The target, from the protein CEMIP (UniProt Q8WUJ3): NDFAYIEVDGKKYPSSEDGIQVVVIDGNQGRVVSHTSFRNSILQGIPWQLFNYVATIPDNSIVLMASKGRYVSRGPWTRVLEKLGADRGLKLKEQMAFVGFKGSFRPIWVTLDTEDHKAKIFQVVPIPVVKKKKL

The starting binder, a nanobody: QVQLVESGGGLVQPGGSLRLSCAASGFTFSDYDMTWVRQAPGKGPEWIAYIYDSGDTMRDDSTKGRFTISRDNAKNTLYLQMTSLKPEDTALYYCARGFSEWSLFDYRGPGTQVTVSS

Folding the sequences together gives this model.
């Protein structure tokens, strides 16, 4: 479908141009702290804007991603999914939805759904996600 | 401090081969993914190949038959082996440092020109 959105605790985050939508949630408090779209022109080549954005996401963050329309389903940007917990070597189909995590571990709820027609994830994530024991 | 310097470009006939090299310095090369990108006159940049810090390469059916990316971490060097070159491969080829959790990715070299012409 051409319709895409991310919903967190009843609030919908609107779709943008074709590409990828991203919502970041603080894993300690469960609050949405960022929502951003990356259009296809950014995802092609070396996607500096996306790489830098992900690098600045705080640890212990839940990162939601969803495709919109005909998105760039291959290329260097997909490395971001692996850094957020997706399996290496995955092949994205025409639609994708992803629940990932930025941190030192991979929670069991990290999930990728990728399909040719519709990709959808419904998931309840515990808050706080997990607090690291300080050394 | 980060430096990437490409070499190995030049004029080659259609059907020919070239091996591009990218010498890296100023960072721990083995910790980073690396990539090759090309840009033809009047066109935007085009991703060619991507290699993980592990040495694995990104899977892309459209380009992997003719171009092979590799790295030698002992020599801090990235390579692109190009075969069966065509006139449409004419472009400026540059290497760039790939994704890292904590660094900017806008580190690339000045590029090396590849011209495929009879």
């Amino acid at each position: 479908n051409d319709f895409a959105y991310i919903e967190v605790d009843g609030k919908k985050y609107p779709s943008s141009e074709d590409g990828i939508q991203v919502v970041v949630i603080d894993g300690n408090q469960g609050r949405v702290v960022s929502h951003t779209s990356f259009r296809n022109s950014i995802l092609q080549g070396i996607p500096w804007q996306l790489f830098n954005y992900v690098a600045t996401i705080p640890d212990n963050s839940i990162v939601l991603m969803a495709s919109k329309g005909r998105y760039v389903s291959r290329g260097p940007w997909t490395r971001v999914l692996e850094k957020l917990g997706a399996d290496r070597g995955l092949k994205l189909k025409e639609q994708m939805a992803f629940v990932g995590f930025k941190g030192s571990f991979r929670p069991i709820w990290v999930t990728l759904d990728t399909e040719d027609h519709k990709a959808k994830i419904f998931q309840v994530v515990p808050i706080p996600v997990v607090k690291k024991k300080k050394l | 401090q980060v430096q990437l310097v490409e070499s190995g470009g030049g004029l080659v006939q259609p059907g020919g081969s070239l091996r591009l090299s990218c010498a890296a310095s100023g960072f721990t090369f083995s910790d980073y993914d690396m990539t090759w990108v090309r840009q033809a006159p009047g066109k935007g940049p085009e991703w060619i190949a991507y290699i993980y810090d592990s040495g694995d390469t990104m899977r892309d059916d459209s380009t992997k038959g003719r171009f092979t990316i590799s790295r030698d971490n002992a020599k801090n060097t990235l390579y692109l082996q190009m075969t069966s070159l065509k006139p449409e491969d004419t472009a400026l080829y540059y290497c760039a440092r790939g994704f890292s959790e904590w660094s900017l990715f806008d580190y690339r070299g000045p590029g090396t020109q590849v011209t495929v012409s009879s």

Residues are numbered sequentially along each chain. The target site has a nonpolar surface, including Ile46, Trp48, Phe51, Val54 and Pro76, alongside polar Asn52 and charged Arg79, Glu82, Lys83 and Arg88. At the start, the binder's Phe99, in CDR3, lies against target Phe51, Val54, Arg79 and Lys83, while its Asp33 and Asp56 form salt bridges to target Arg79 and Arg88. All structures and outcomes here are computed predictions, not measurements.

What happens when the binder takes Tyr32→His in CDR1, with Gly98→Val and Leu104→Tyr in CDR3?

Result: The mutant is a poorer predicted binder than the start. Of the original residues, only Leu104 has a steady contact, with target Asn52. The mutant cannot be placed reliably on the target, so contacts do not explain the decline.

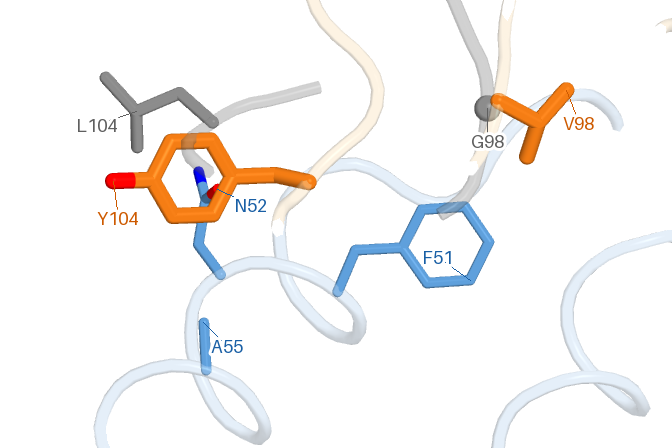
Leu104→Tyr and Gly98→Val with target Phe51, Asn52 and Ala55, showing old side chains in gray, new ones in orange and target residues in blue. Throughout, dashed lines are the polar contacts of just the one model drawn; the text goes by what most predictions agree on, which may be fewer bonds.

How does the starting design respond to Asp53→Tyr in CDR2, with Leu104→Ala?

Result: The pair is predicted to be harmless but brings no gain, and is not kept. Ala104 meets target Trp48 and Phe51 in place of Asn52, while Tyr53 only grazes target Arg79. Elsewhere a salt bridge appears and a hydrogen bond disappears, so gains and losses may cancel.

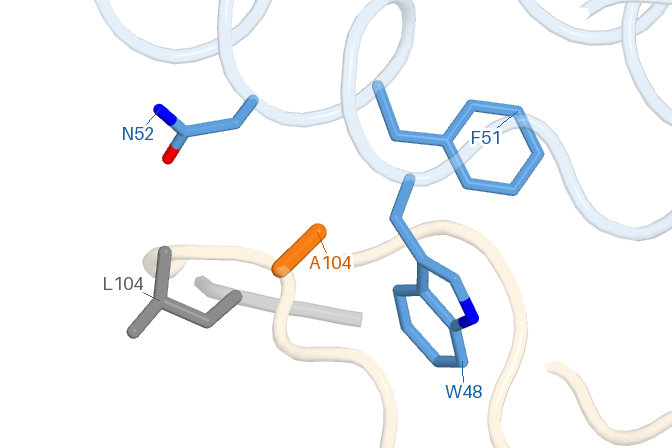
Leu104→Ala with target Trp48, Phe51 and Asn52.

What about Tyr32→His and Leu104→Tyr together with Met58→Phe in CDR2?

Result: This mutant scores below the start. Met58 originally rests against target Gly75, Pro76 and Arg79, but the mutant has no dependable modelled position. Both mutants that diminish predicted binding so far share His32 and Tyr104, though neither mutation is isolated.

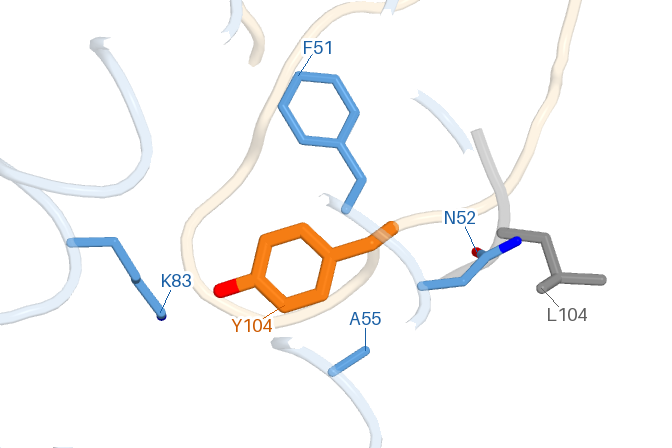
Leu104→Tyr with target Phe51, Asn52, Ala55 and Lys83.

What if Tyr32→His comes with Leu104→Pro and Phe105→Ala?

Result: These mutations are predicted to boost binding, and all enter the best design so far. Where leucine leaned on target Asn52, Pro104 makes a backbone hydrogen bond to it. His32 has no steady contact, and position 105 still just brushes target Trp48 and Asn52. Proline restricts the backbone and may steady CDR3, but the credit belongs to the set.

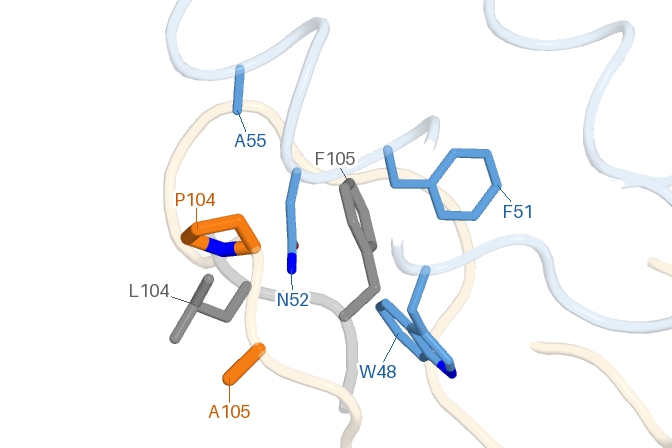
Leu104→Pro and Phe105→Ala with target Trp48, Phe51, Asn52 and Ala55.

How does this design fare with Met58→Glu, Glu101→Val and Pro104→Arg?

Result: The combination is predicted to be harmful and is dropped. Arg104 touches target Asn52 without the backbone hydrogen bond, Glu58 meets target Gly75, and Val101 reaches target Lys102. The whole binder shifts, taking its Thr35 and Val37 off target Ile46, and the new contacts apparently do not compensate.

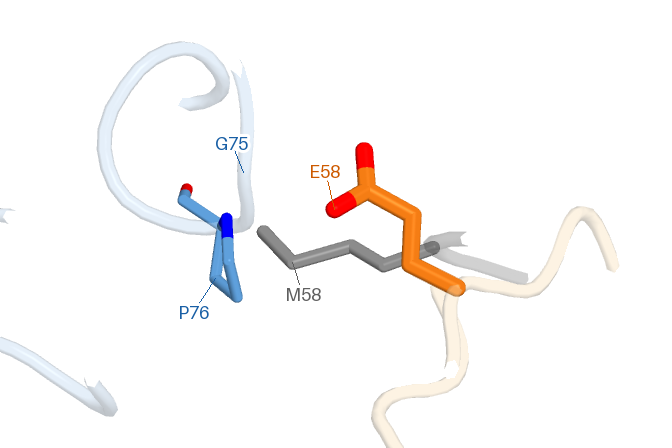
Met58→Glu with target Gly75 and Pro76, the old binder overlaid on the new pose.

What do Thr35→Ile in CDR1 and Pro104→Tyr do?

Result: The mutant scores about level with the best design so far, which stays. Ile35 adds target Pro76 to the existing Ile46 contact. Tyr104 spreads over target Trp48, Phe51, Asn52 and Ala55 but lacks proline's backbone hydrogen bond. Touching more residues need not improve predicted binding.

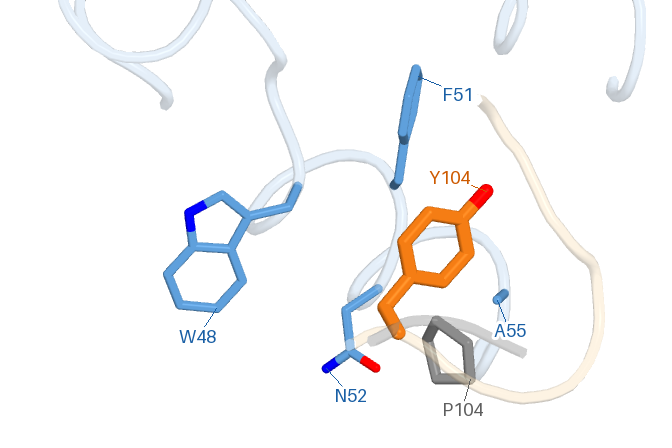
Pro104→Tyr with target Trp48, Phe51, Asn52 and Ala55.

What follows from Arg97→Val, Phe99→Asp and Asp106→Val, all in CDR3?

Result: This is a far poorer predicted binder, and it is discarded. No reliable complex emerges. Beforehand, Phe99 nestles among target Phe51, Val54, Arg79, Val80 and Lys83, and Asp106 hydrogen-bonds to target Trp48, which Arg97 skims. Burying a small, charged aspartate in place of an aromatic ring is probably costly, although the two valines may contribute.

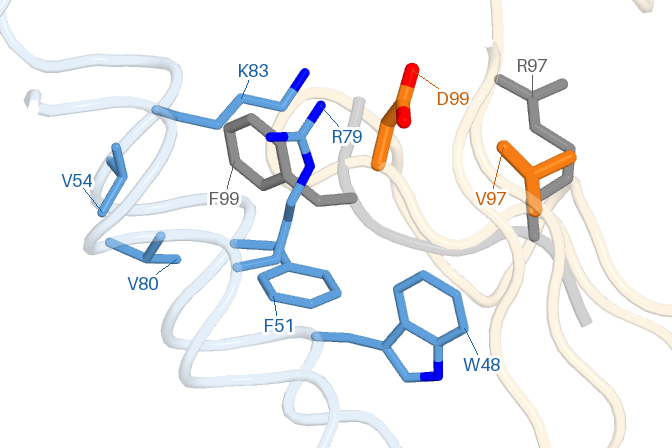
Phe99→Asp and Arg97→Val with target Trp48, Phe51, Val54, Arg79, Val80 and Lys83.

What is the joint effect of Thr35→Ile, Phe99→Trp, Trp102→Lys, Pro104→Trp and Ala105→His?

Result: The mutant scores above the best design so far and replaces it. Trp99 occupies much the same patch as phenylalanine, gaining target Ala55 and losing Val80. Ile35 lies on target Pro76 rather than Ile46, Trp104 rests on target Asn52, and the binder's Lys102 and His105 make no lasting contact. Its Glu101 also gains a salt bridge to target Lys83, and its Arg97 and Arg108 engage target Trp48. The larger ring at 99 plausibly suits the nonpolar patch, but its effect cannot be separated from the rest.

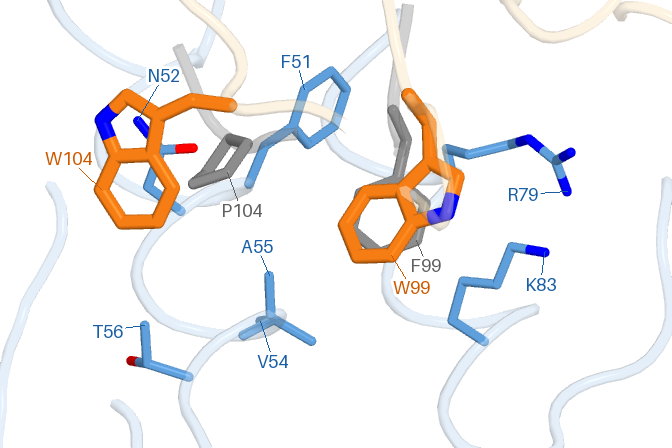
Phe99→Trp and Pro104→Trp with target Phe51, Asn52, Val54, Ala55, Arg79 and Lys83.

What does Tyr107→Val in CDR3 do alone?

Result: Predicted binding is essentially unchanged, and tyrosine stays. Either residue only skims target Trp48, which suggests that the ring at this peripheral position contributes little.

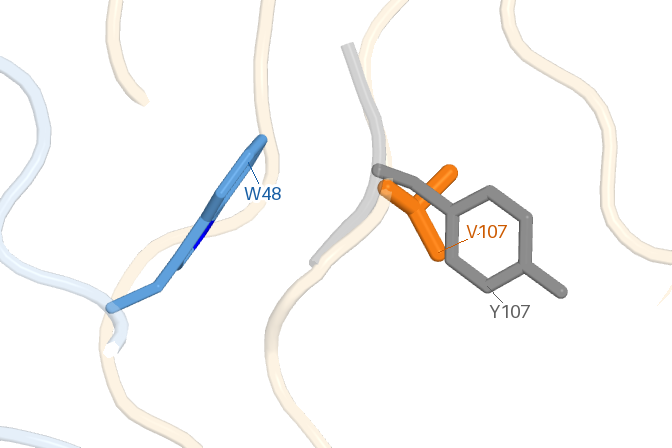
Tyr107→Val with target Trp48.

How do Ile35→Met, Asp53→Glu and Trp104→Tyr work together?

Result: They are predicted to be harmless, without helping, and are not adopted. Met35 reaches target Ile46 as well as Pro76, and Glu53 forms a salt bridge to target Arg79 that the shorter aspartate lacked. Perhaps offsetting this, position 104 loses target Asn52 and the binder's Tyr50 leaves target Arg79.

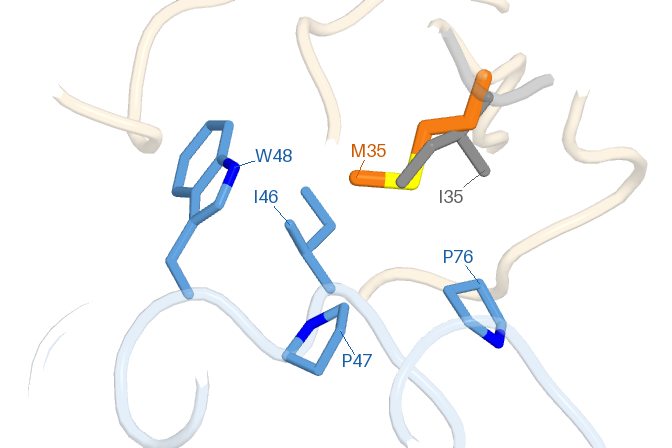
Ile35→Met with target Ile46, Pro47, Trp48 and Pro76.

And if Ile35→Met is paired with Trp104→Asn?

Result: The mutant is a better predicted binder and becomes the best design so far. Met35 again spans target Ile46 and Pro76, while Asn104 keeps target Asn52 and adds Phe51. The binder's Arg108 moves from target Trp48 to Ile46, and its Arg97 loses a backbone hydrogen bond to Trp48. Flexible methionine may fit the nonpolar surface well, but it gave no net gain in the previous mutant, so its partners seem to matter.

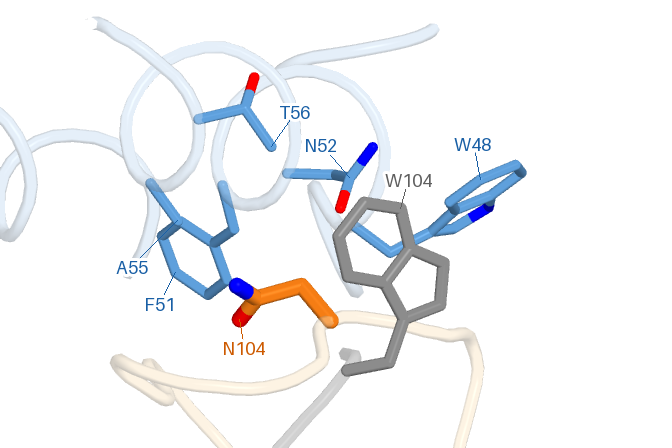
Trp104→Asn with target Trp48, Phe51, Asn52, Ala55 and Thr56.

What comes of Met35→Ile, Asn104→Tyr and Tyr107→Val?

Result: The prediction hardly moves, so the best design so far stands. Ile35 keeps target Pro76 but lets go of Ile46, and position 107 stays clear of the target. Tyr104 exchanges target Phe51 for Trp48 and makes a backbone hydrogen bond to Asn52, possibly making up the difference.

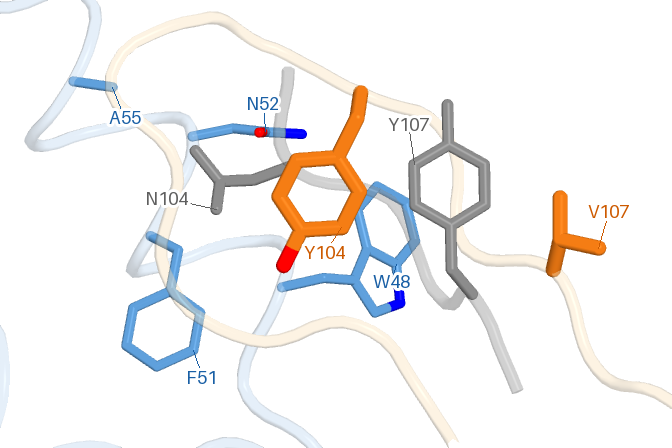
Asn104→Tyr and Tyr107→Val with target Trp48, Phe51, Asn52 and Ala55.

How does Asn104→Tyr fare alongside Met35→Thr and, in CDR2, Arg59→Glu?

Result: This mutant probably scores below the best design so far and is set aside. Thr35 keeps target Ile46 but not Pro76, and the binder's Ala96 and Arg108 both lose Ile46. Tyr104 makes the backbone hydrogen bond to target Asn52, and position 59 has no steady contact either way. Thinner nonpolar packing could account for a decline.

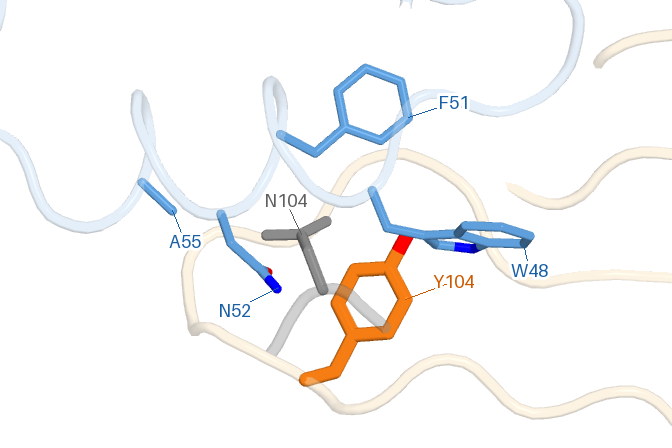
Asn104→Tyr with target Trp48, Phe51, Asn52 and Ala55.

What if Asn104→Tyr comes with Met35→Ile and Asp53→Glu?

Result: The set is predicted to diminish binding and is not kept. Ile35 retains target Ile46 and Pro76, Glu53 pairs with target Arg79, and Tyr104 holds target Phe51 and Asn52 with an added backbone hydrogen bond. The binder's Arg108 leaves target Ile46, but that also happens in a harmless mutant, so the contacts offer no clear explanation.

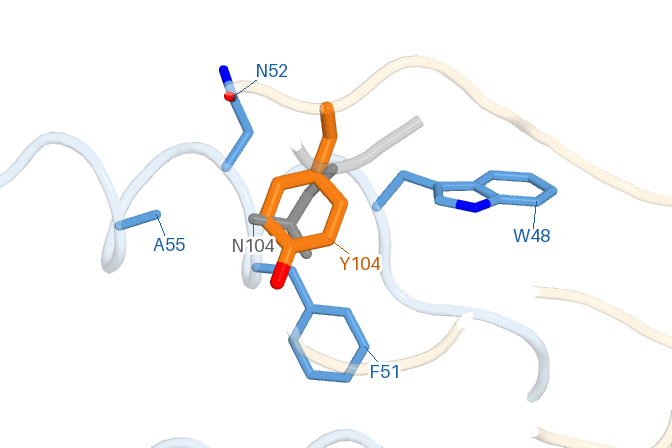
Asn104→Tyr with target Trp48, Phe51, Asn52 and Ala55.

What do Ser100→Val, Glu101→Ile and Asp106→Ser do in CDR3?

Result: The mutant scores far below the best design so far. Ile101 touches target Lys83 and Lys102 but cannot form glutamate's salt bridge to Lys83. Val100 loses a faint contact with target Ala55, while Ser106 stays on target Trp48. Despite some new contacts elsewhere, the binder's Met35 leaves target Ile46 and Pro76, and its Asp53 replaces Asp56 at target Arg88. The lost charge pair at 101 and lost packing at 35 may both matter.

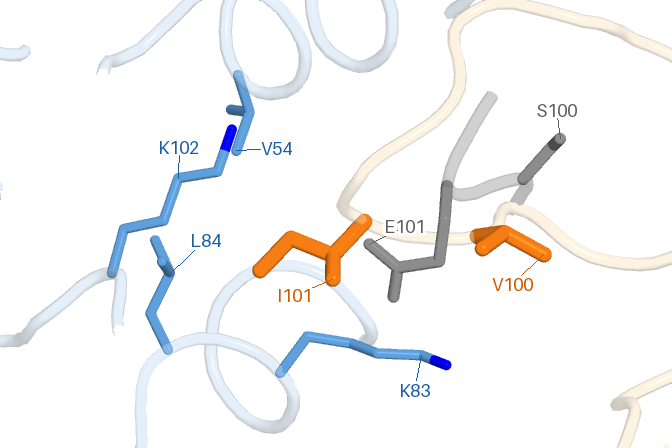
Glu101→Ile and Ser100→Val with target Val54, Lys83, Leu84 and Lys102.

The best design overall is the one completed by Ile35→Met and Trp104→Asn: QVQLVESGGGLVQPGGSLRLSCAASGFTFSDHDMMWVRQAPGKGPEWIAYIYDSGDTMRDDSTKGRFTISRDNAKNTLYLQMTSLKPEDTALYYCARGWSEKSNHDYRGPGTQVTVSS

Relative to the start, it carries Tyr32→His, Thr35→Met, Phe99→Trp, Trp102→Lys, Leu104→Asn and Phe105→His. It is a far better predicted binder, with an interface modelled at moderate confidence.

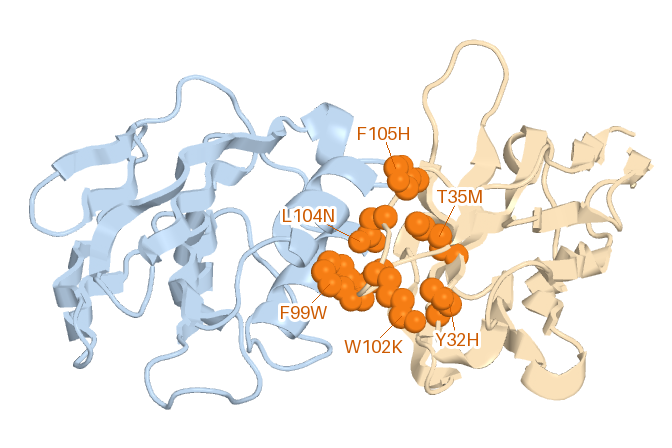
The final complex, with the target in pale blue, the binder in pale orange and side chains that differ from the start as orange spheres.

The predictions favor a binder with a large aromatic residue at 99, against target Phe51, Val54 and their neighbors, and a nonpolar residue such as methionine at 35, over target Ile46 and Pro76. The binder's Val37, Trp47, Tyr50 and Met58 extend that packing, and its Asp106 meets target Trp48. Around these, acidic residues at binder positions 33, 56 and 101 pair with target Arg79, Arg88 and Lys83, and binder Tyr52 hydrogen-bonds to target Glu82. Binder position 104, beside target Asn52, accepts several side chains depending on context, with asparagine in the best combination.

Since nearly all mutations come in groups, the cautions are inferences: avoid a charged residue at 99, avoid removing the acids at 101 and 106, and do not assume that an extra salt bridge from Glu53 or broader contact from Tyr104 will boost predicted binding.